Designing a nanobody against an MqsR family toxin

The target is an MqsR family toxin from a type II toxin-antitoxin system of Bacillales. The binding site is a largely helical surface bordered by strand and loop residues.

Target sequence: MPRIAEPREIIDFLTAVKHVAARPGGFDLIPRKETLNVLAEHGWGRSFPRTVVRSLTIRNYSHTDADRDRPGEIWVFGTRIQSVSFYIKLKLDRVDGRHMVRCLSFHPEREGMEPLRFPYQVP

Starting nanobody: QVQLVESGGGLVQAGGSLRLSCVVSGSISGILNVGWYRQAPGKQRELVAAIDIDDVTYYVDSVKGRFTISKDNAKKTVYLQMNSLKPEDTADYFCNLVIWSETIKHVWGQGTQVTVSS

Predicted complex (target, then binder):
Amino acid sequence: MPRIAEPREIIDFLTAVKHVAARPGGFDLIPRKETLNVLAEHGWGRSFPRTVVRSLTIRNYSHTDADRDRPGEIWVFGTRIQSVSFYIKLKLDRVDGRHMVRCLSFHPEREGMEPLRFPYQVP
Amino acid sequence: QVQLVESGGGLVQAGGSLRLSCVVSGSISGILNVGWYRQAPGKQRELVAAIDIDDVTYYVDSVKGRFTISKDNAKKTVYLQMNSLKPEDTADYFCNLVIWSETIKHVWGQGTQVTVSS
Repeated sequence: MPRIAEPREIIDFLTAVKHVAARPGGFDLIPRKETLNVLAEHGWGRSFPRTVVRSLTIRNYSHTDADRDRPGEIWVFGTRIQSVSFYIKLKLDRVDGRHMVRCLSFHPEREGMEPLRFPYQVP
Repeated sequence: QVQLVESGGGLVQAGGSLRLSCVVSGSISGILNVGWYRQAPGKQRELVAAIDIDDVTYYVDSVKGRFTISKDNAKKTVYLQMNSLKPEDTADYFCNLVIWSETIKHVWGQGTQVTVSS
């Protein structure tokens, strides 16, 4: 069940994500085929999604989902890169006592996905 | 410990400008984000503007293009430049720090009143 977080929650989430992702080993790009294919197609290195995540703001926020398979929430953001709308799924996880940002998805928006919403953008 | 002191509020005519200042004192470690919130009578406190350590900014749509958040790290000061003020901007304005200490913590100032007359 997706929910729309309040601005304070989103700012807190992004603040934590950016802080954790800046540390060595703090950003884990999940190697899904869609994500790896889009990086290869554009000649982008595996560090490129971390760079994009560091620039996200509340205006890029779409919605928050429960993780269907594990405890915690998945935070969905969107941004335009080269005129294409990208779908970005982030989770702030704690593994072996250490915080880690999981980038679960980084690829163009596709039909059949929960649509990007952007509740804090002005049309 | 960290303390915040806001200043620069006051009474101003609609269309006028004010510059709010927030001076951060004490030991500052772990500060990740600073922002300005406001609270009008009978309303909940709302985020107005924020700036992070990478200078990425956010503005609520009602102030975009009129307000500018900035910081001066040497002076440990955060500013809110408020132009083209409207009566609807009347509120108490609060400076806020976001600090990382195994979790997110907020530090608040006592606020400064802005009153915009028509």

All structures and outcomes here are computed predictions, untested by experiment. Residues are numbered sequentially along each chain, without an antibody numbering scheme.

Initially, binder Leu32 rests on target Thr15 and His19, binder Tyr58 on target Ile58, and binder Trp100 on a patch including target His99. Hydrogen bonds and salt bridges add to these contacts. Substitutions are always in the binder, and each variant is compared with its parent, the best design so far.

1. Might Asn33→Ser with Val56→Asn be expected to bind more poorly? Yes, poorer binding is expected. In the parent, Asn33 in CDR1 hydrogen-bonds to target Thr15, while Val56 in CDR2 grazes target Lys18 and Thr57. Serine may be too short for that bond, but the variant cannot be placed reliably on the target, so its contacts are unknown.

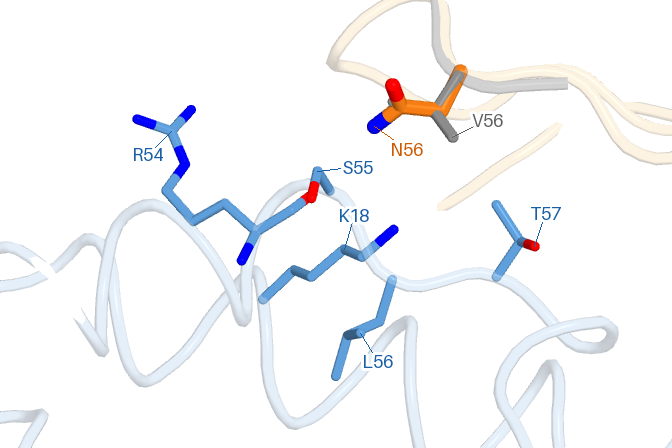
Val56→Asn is overlaid on the parent's pose, with the old side chain gray, the new one orange, and target residues, including Lys18 and Thr57, blue. The close-ups each come from a single predicted structure, whose polar contacts are dashed; the text goes by what most predictions agree on, which may be fewer bonds.

2. Before Asp54→Pro with His106→Tyr goes on an order sheet, does the pair hurt binding? Yes, predicted binding suffers. The parent's Asp54 in CDR2 forms a salt bridge with target Arg54, and its His106 in CDR3 hydrogen-bonds to target Asp12. No dependable complex emerges, perhaps because proline lacks the charge or tyrosine alters the bonding geometry.

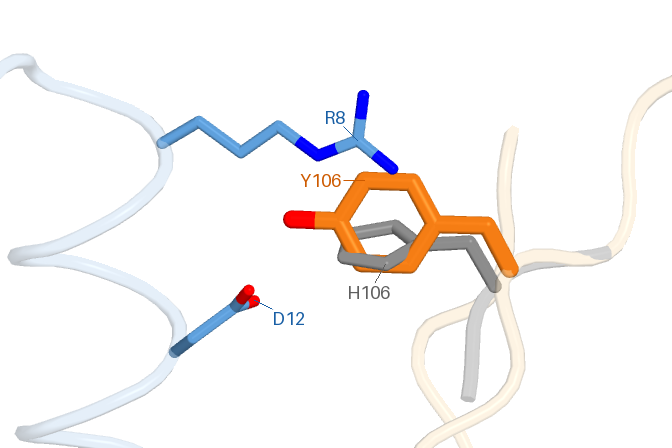
His106→Tyr is overlaid on the parent's pose beside target Arg8 and Asp12.

3. Does Val56→Phe with Glu102→Gln gain or lose affinity? It loses predicted affinity. Both original residues are peripheral, with Glu102 in CDR3 only brushing target His99. Phenylalanine might crowd the edge of the site, but the variant's placement is uncertain and the contacts offer no clear explanation.

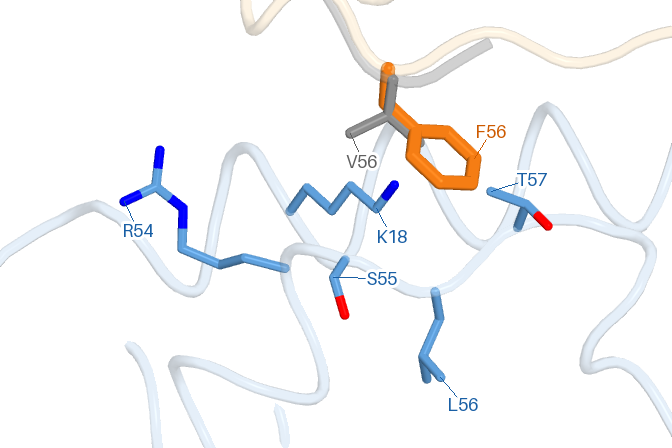
Val56→Phe is overlaid on the parent's pose near target Lys18 and Thr57.

4. Might Leu32→Val with Thr57→Tyr weaken binding? Yes, weaker binding is predicted, with no trustworthy arrangement of the complex. Leu32 in CDR1 lies against target Thr15 and His19, which the shorter valine may struggle to reach. Binder Thr57 has no lasting target contact, though a bulky tyrosine there could also interfere.

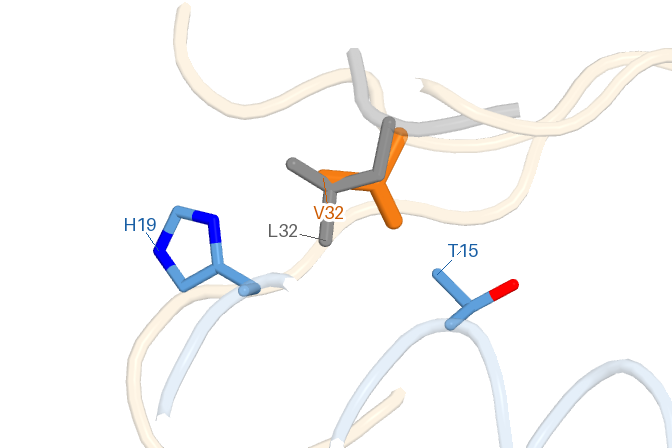
Leu32→Val is shown with target Thr15 and His19.

5. Would Trp100→Leu with Ser101→Arg hurt binding? No, predicted binding improves greatly, and this variant becomes the parent. In CDR3, tryptophan covers target Ala16, His19, Val20 and His99, whereas leucine keeps only His99. Arg101 adds a backbone hydrogen bond to target His99, where serine has no steady partner. The nanobody shifts: its Leu32 reaches target Ala16, its Asn33 bonds to target Asp12, and its Lys64 leaves the like-charged target Arg59, although its Ile104 loses some packing. The pair may work by letting the whole binder sit better.

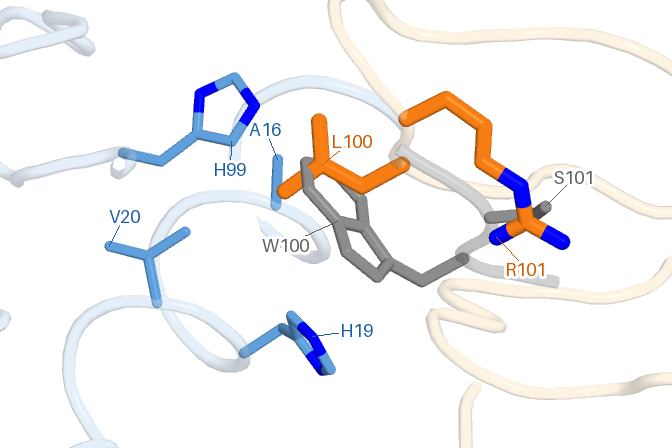
Trp100→Leu and Ser101→Arg are shown with target Ala16, His19, Val20 and His99.

6. Does Ile53→Val with Asn96→Asp raise or lower affinity? It raises predicted affinity, and both substitutions carry forward. Asn96 in CDR3 has no steady target contact, but aspartate forms a salt bridge with target Arg8, which also gains a hydrogen bond from framework Tyr37. Binder position 53 stays out of contact, so charge pairing is the likelier cause, though it is not tested alone.

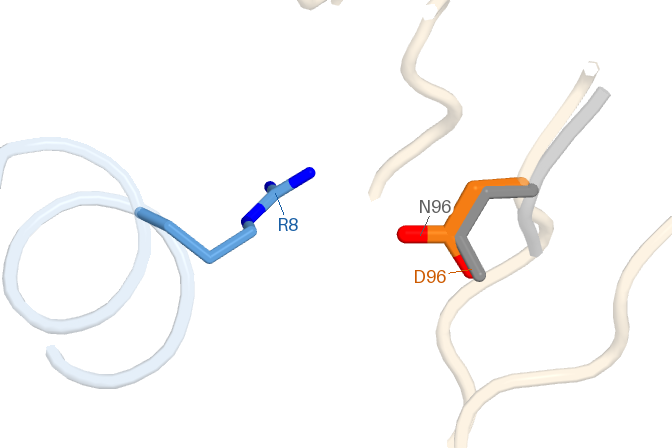
Asn96→Asp is shown with target Arg8.

7. Might Tyr58→Ser with Leu100→Ile bind more poorly? Yes, much poorer binding is expected, and no reliable placement is found. The parent's Tyr58 in CDR2 covers target Pro7, Ile11 and Ile58, a nonpolar patch for which serine seems too small and polar. Isoleucine's different branching could also disturb the contact with target His99.

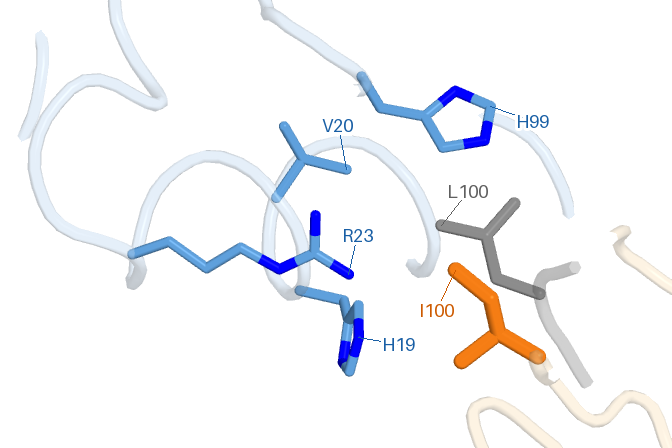
Leu100→Ile is overlaid on the parent's pose near target His19, Val20 and His99.

8. Before anyone orders Asn33→Phe with Arg101→Ser, does the pair harm binding? Yes, predicted binding suffers badly. Binder Asn33 now hydrogen-bonds to target Arg8, Asp12 and Thr15, a network that a phenyl ring cannot reproduce. Serine could in principle keep the backbone bond to target His99, but the modelled complex is too uncertain to tell.

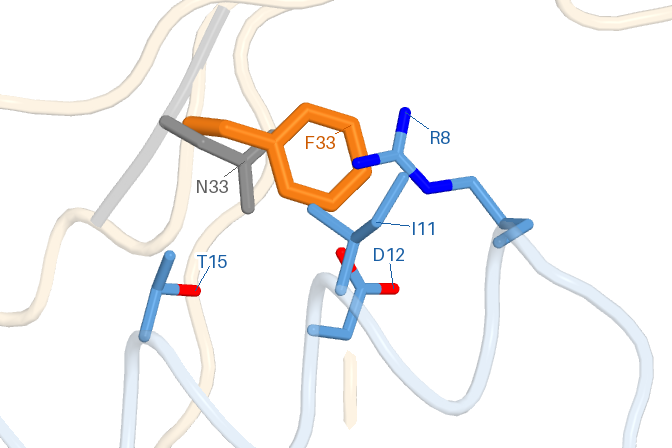
Asn33→Phe is overlaid on the parent's pose among target Arg8, Ile11, Asp12 and Thr15.

9. Does Leu32→Phe with Tyr58→Phe gain or lose affinity? It is predicted to lose a great deal. Phe58 retains tyrosine's contacts with target Pro7, Ile11 and Ile58, but Phe32 gives up leucine's hold on target Thr15, Ala16 and His19. This suggests that a rigid ring fits position 32 poorly, although the missing tyrosine hydroxyl may matter too.

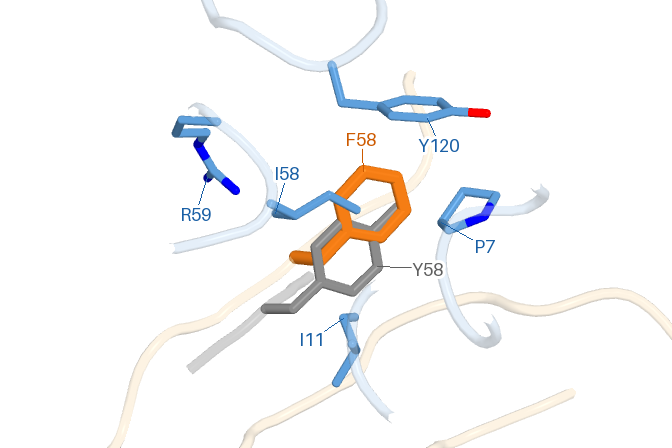
Tyr58→Phe is shown with target Pro7, Ile11 and Ile58.

10. Might Leu100→Ser with Arg101→Asn bind less well? Yes, poorer binding is expected. Both parent residues engage target His99, and neither replacement holds a target contact. The binder shifts, and its Leu32 leaves target Ala16 and His19. A new salt bridge from binder Asp54 to target Lys18 apparently cannot compensate.

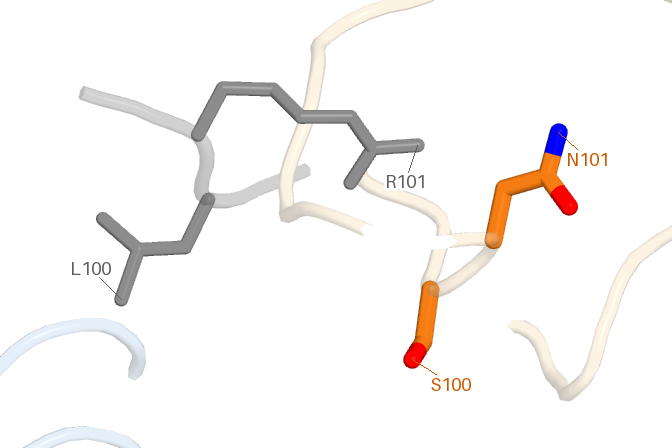
Leu100→Ser and Arg101→Asn are shown with the parent laid onto the variant's pose.

11. Would Tyr58→Gly with Val98→Ile hurt binding? Yes, predicted binding falls sharply, leaving no credible placement. Glycine removes the ring that covers target Pro7, Ile11 and Ile58, plausibly the larger cost. Val98 in CDR3 only skims target Arg8 and Asp12, where isoleucine might add crowding.

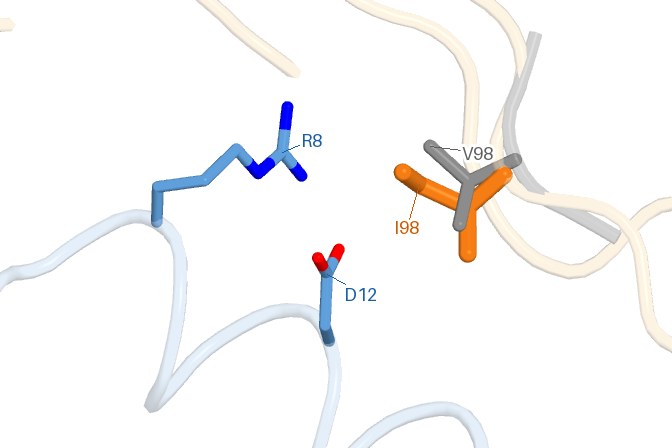
Val98→Ile is overlaid on the parent's pose beside target Arg8 and Asp12.

12. Does Val98→Ala with Glu102→Arg gain or lose affinity? It gains predicted affinity and becomes the parent. Alanine, like valine, makes only glancing contact with target Arg8 and Asp12. Arg102 lies against target Arg94, as glutamate does, and adds a backbone hydrogen bond to target His99. That bond may outweigh bringing two positive charges together, though the smaller Ala98 could also contribute.

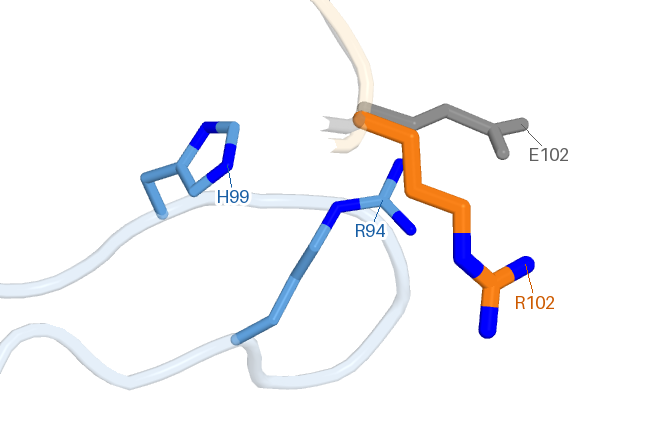
Glu102→Arg is shown with target Arg94 and His99.

13. Might Asn33→Arg with Leu100→Gln weaken binding? Yes, far weaker binding is expected, with no convincing bound arrangement. Arginine is probably too long for asparagine's hydrogen-bonding niche, and it brings positive charge near target Arg8. Glutamine meanwhile puts a polar group where leucine leans on target His99.

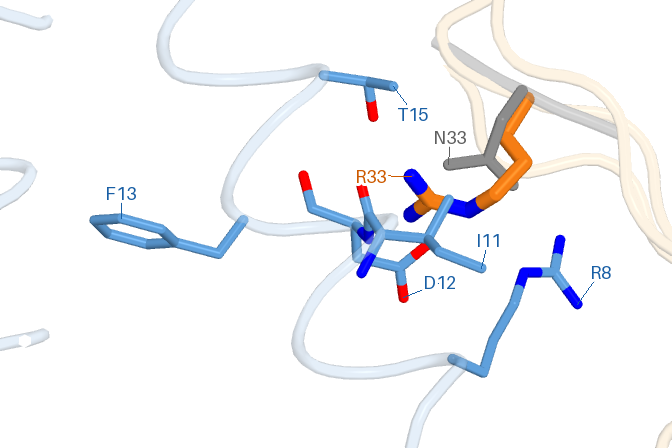
Asn33→Arg is overlaid on the parent's pose among target Arg8, Asp12 and Thr15.

14. Before Tyr58→Arg with Ile104→Leu is ordered, does the pair hurt binding? Yes, predicted binding suffers greatly. Arginine's charge seems ill suited to the nonpolar patch beneath binder Tyr58, and leucine may change how CDR3 position 104 meets target Asp12 and Ala16. The variant's placement is too doubtful to confirm either idea.

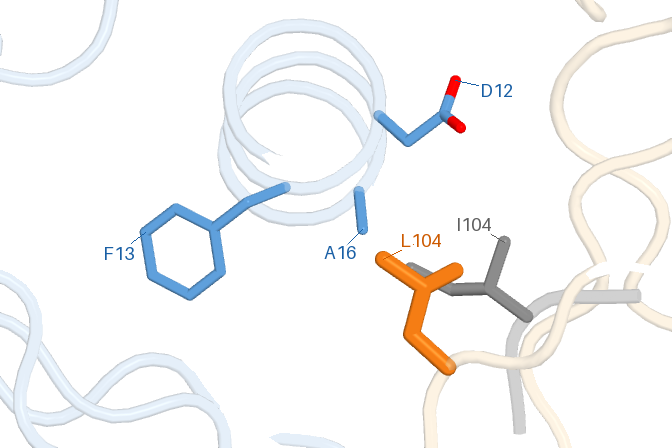
Ile104→Leu is shown with target Asp12, Phe13 and Ala16.

15. Does Leu32→Gly with Tyr58→Phe raise or lower affinity? It lowers predicted affinity. Phe58 again keeps the ring's contacts, while glycine loses leucine's packing against target Thr15, Ala16 and His19. Neighbouring binder Ile31 picks up target Thr15 and Ala16, which may cushion the loss.

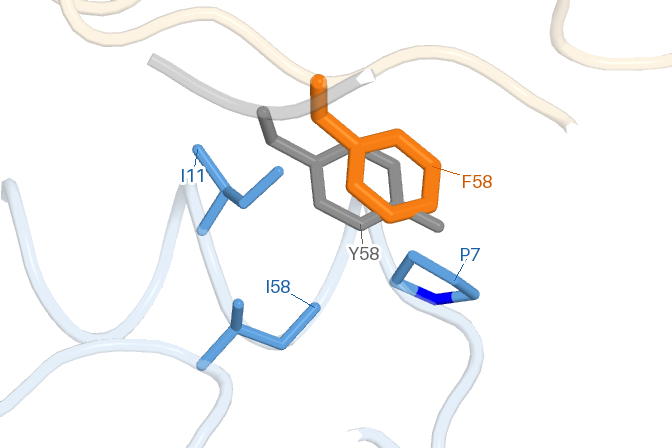
Tyr58→Phe is shown beside target Pro7, Ile11 and Ile58.

16. Might Leu32→Phe with Arg102→Gly bind more poorly? Yes, much poorer binding is predicted. Phe32 again fails to keep leucine's helix contacts. Gly102 hardly reaches arginine's partners, target Arg94 and His99, and binder Arg101 also loses its backbone bond to the latter. Weakening both regions may explain the size of the drop.

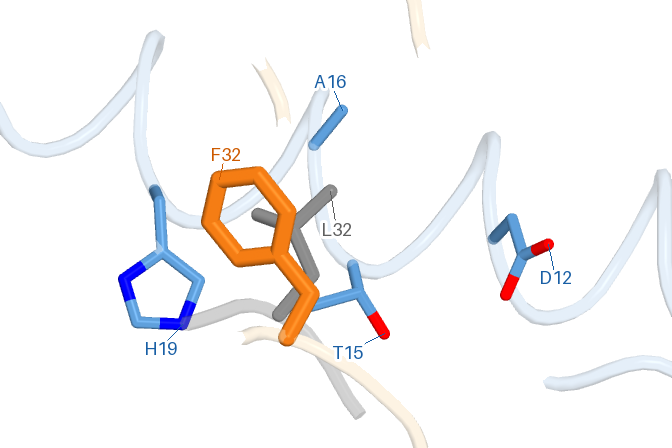
Leu32→Phe is shown with target Thr15, Ala16 and His19.

17. Would Tyr58→Lys with Ile104→Leu hurt binding? Yes, predicted binding suffers severely, and the complex remains unresolved. Lysine replaces the flat ring over target Pro7, Ile11 and Ile58 with a flexible, charged chain. Because Ile104→Leu accompanies both lysine here and arginine earlier, its share of the loss is unknown.

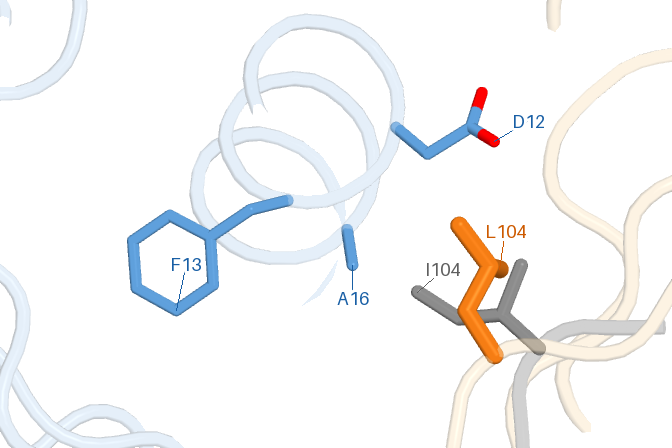
Ile104→Leu is shown beside target Asp12, Phe13 and Ala16.

The best design overall is variant 12, which carries Ile53→Val, Asn96→Asp, Val98→Ala, Trp100→Leu, Ser101→Arg and Glu102→Arg. It is predicted to bind far better than the starting nanobody, with a confidently modelled interface.

Final nanobody: QVQLVESGGGLVQAGGSLRLSCVVSGSISGILNVGWYRQAPGKQRELVAAIDVDDVTYYVDSVKGRFTISKDNAKKTVYLQMNSLKPEDTADYFCDLAILRRTIKHVWGQGTQVTVSS

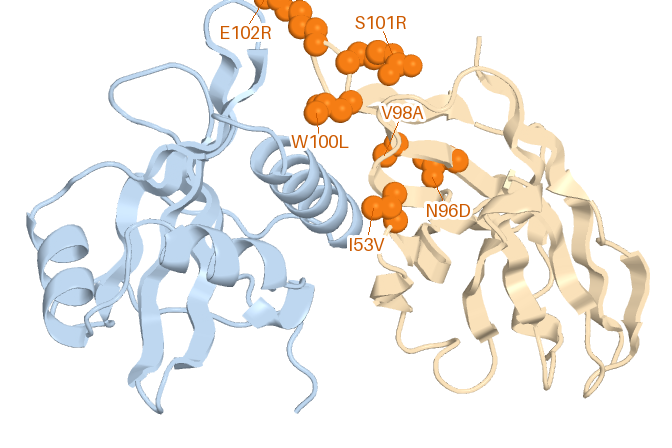
The final complex shows the target in pale blue, the binder in pale orange, and side chains that differ from the start as orange spheres.

Along the target's helical face, the predictions favor a medium aliphatic side chain, leucine, at binder position 32, a compact hydrogen-bonding asparagine at 33, and an aromatic tyrosine at 58. They also favor an acidic Asp96 pairing with target Arg8, supported by framework Tyr37 and Leu47, while binder Ile104 and His106 engage target Asp12. At the strands, they favor binder Leu100 against target His99, with Arg101 and Arg102 making backbone hydrogen bonds to that same residue.

The predictions disfavor variants with smaller or aromatic residues at binder position 32, shorter or bulky ones at 33, tiny or positively charged ones at 58, and changes that release target His99. Since every substitution is tested with a partner, these preferences remain inferences about the individual positions.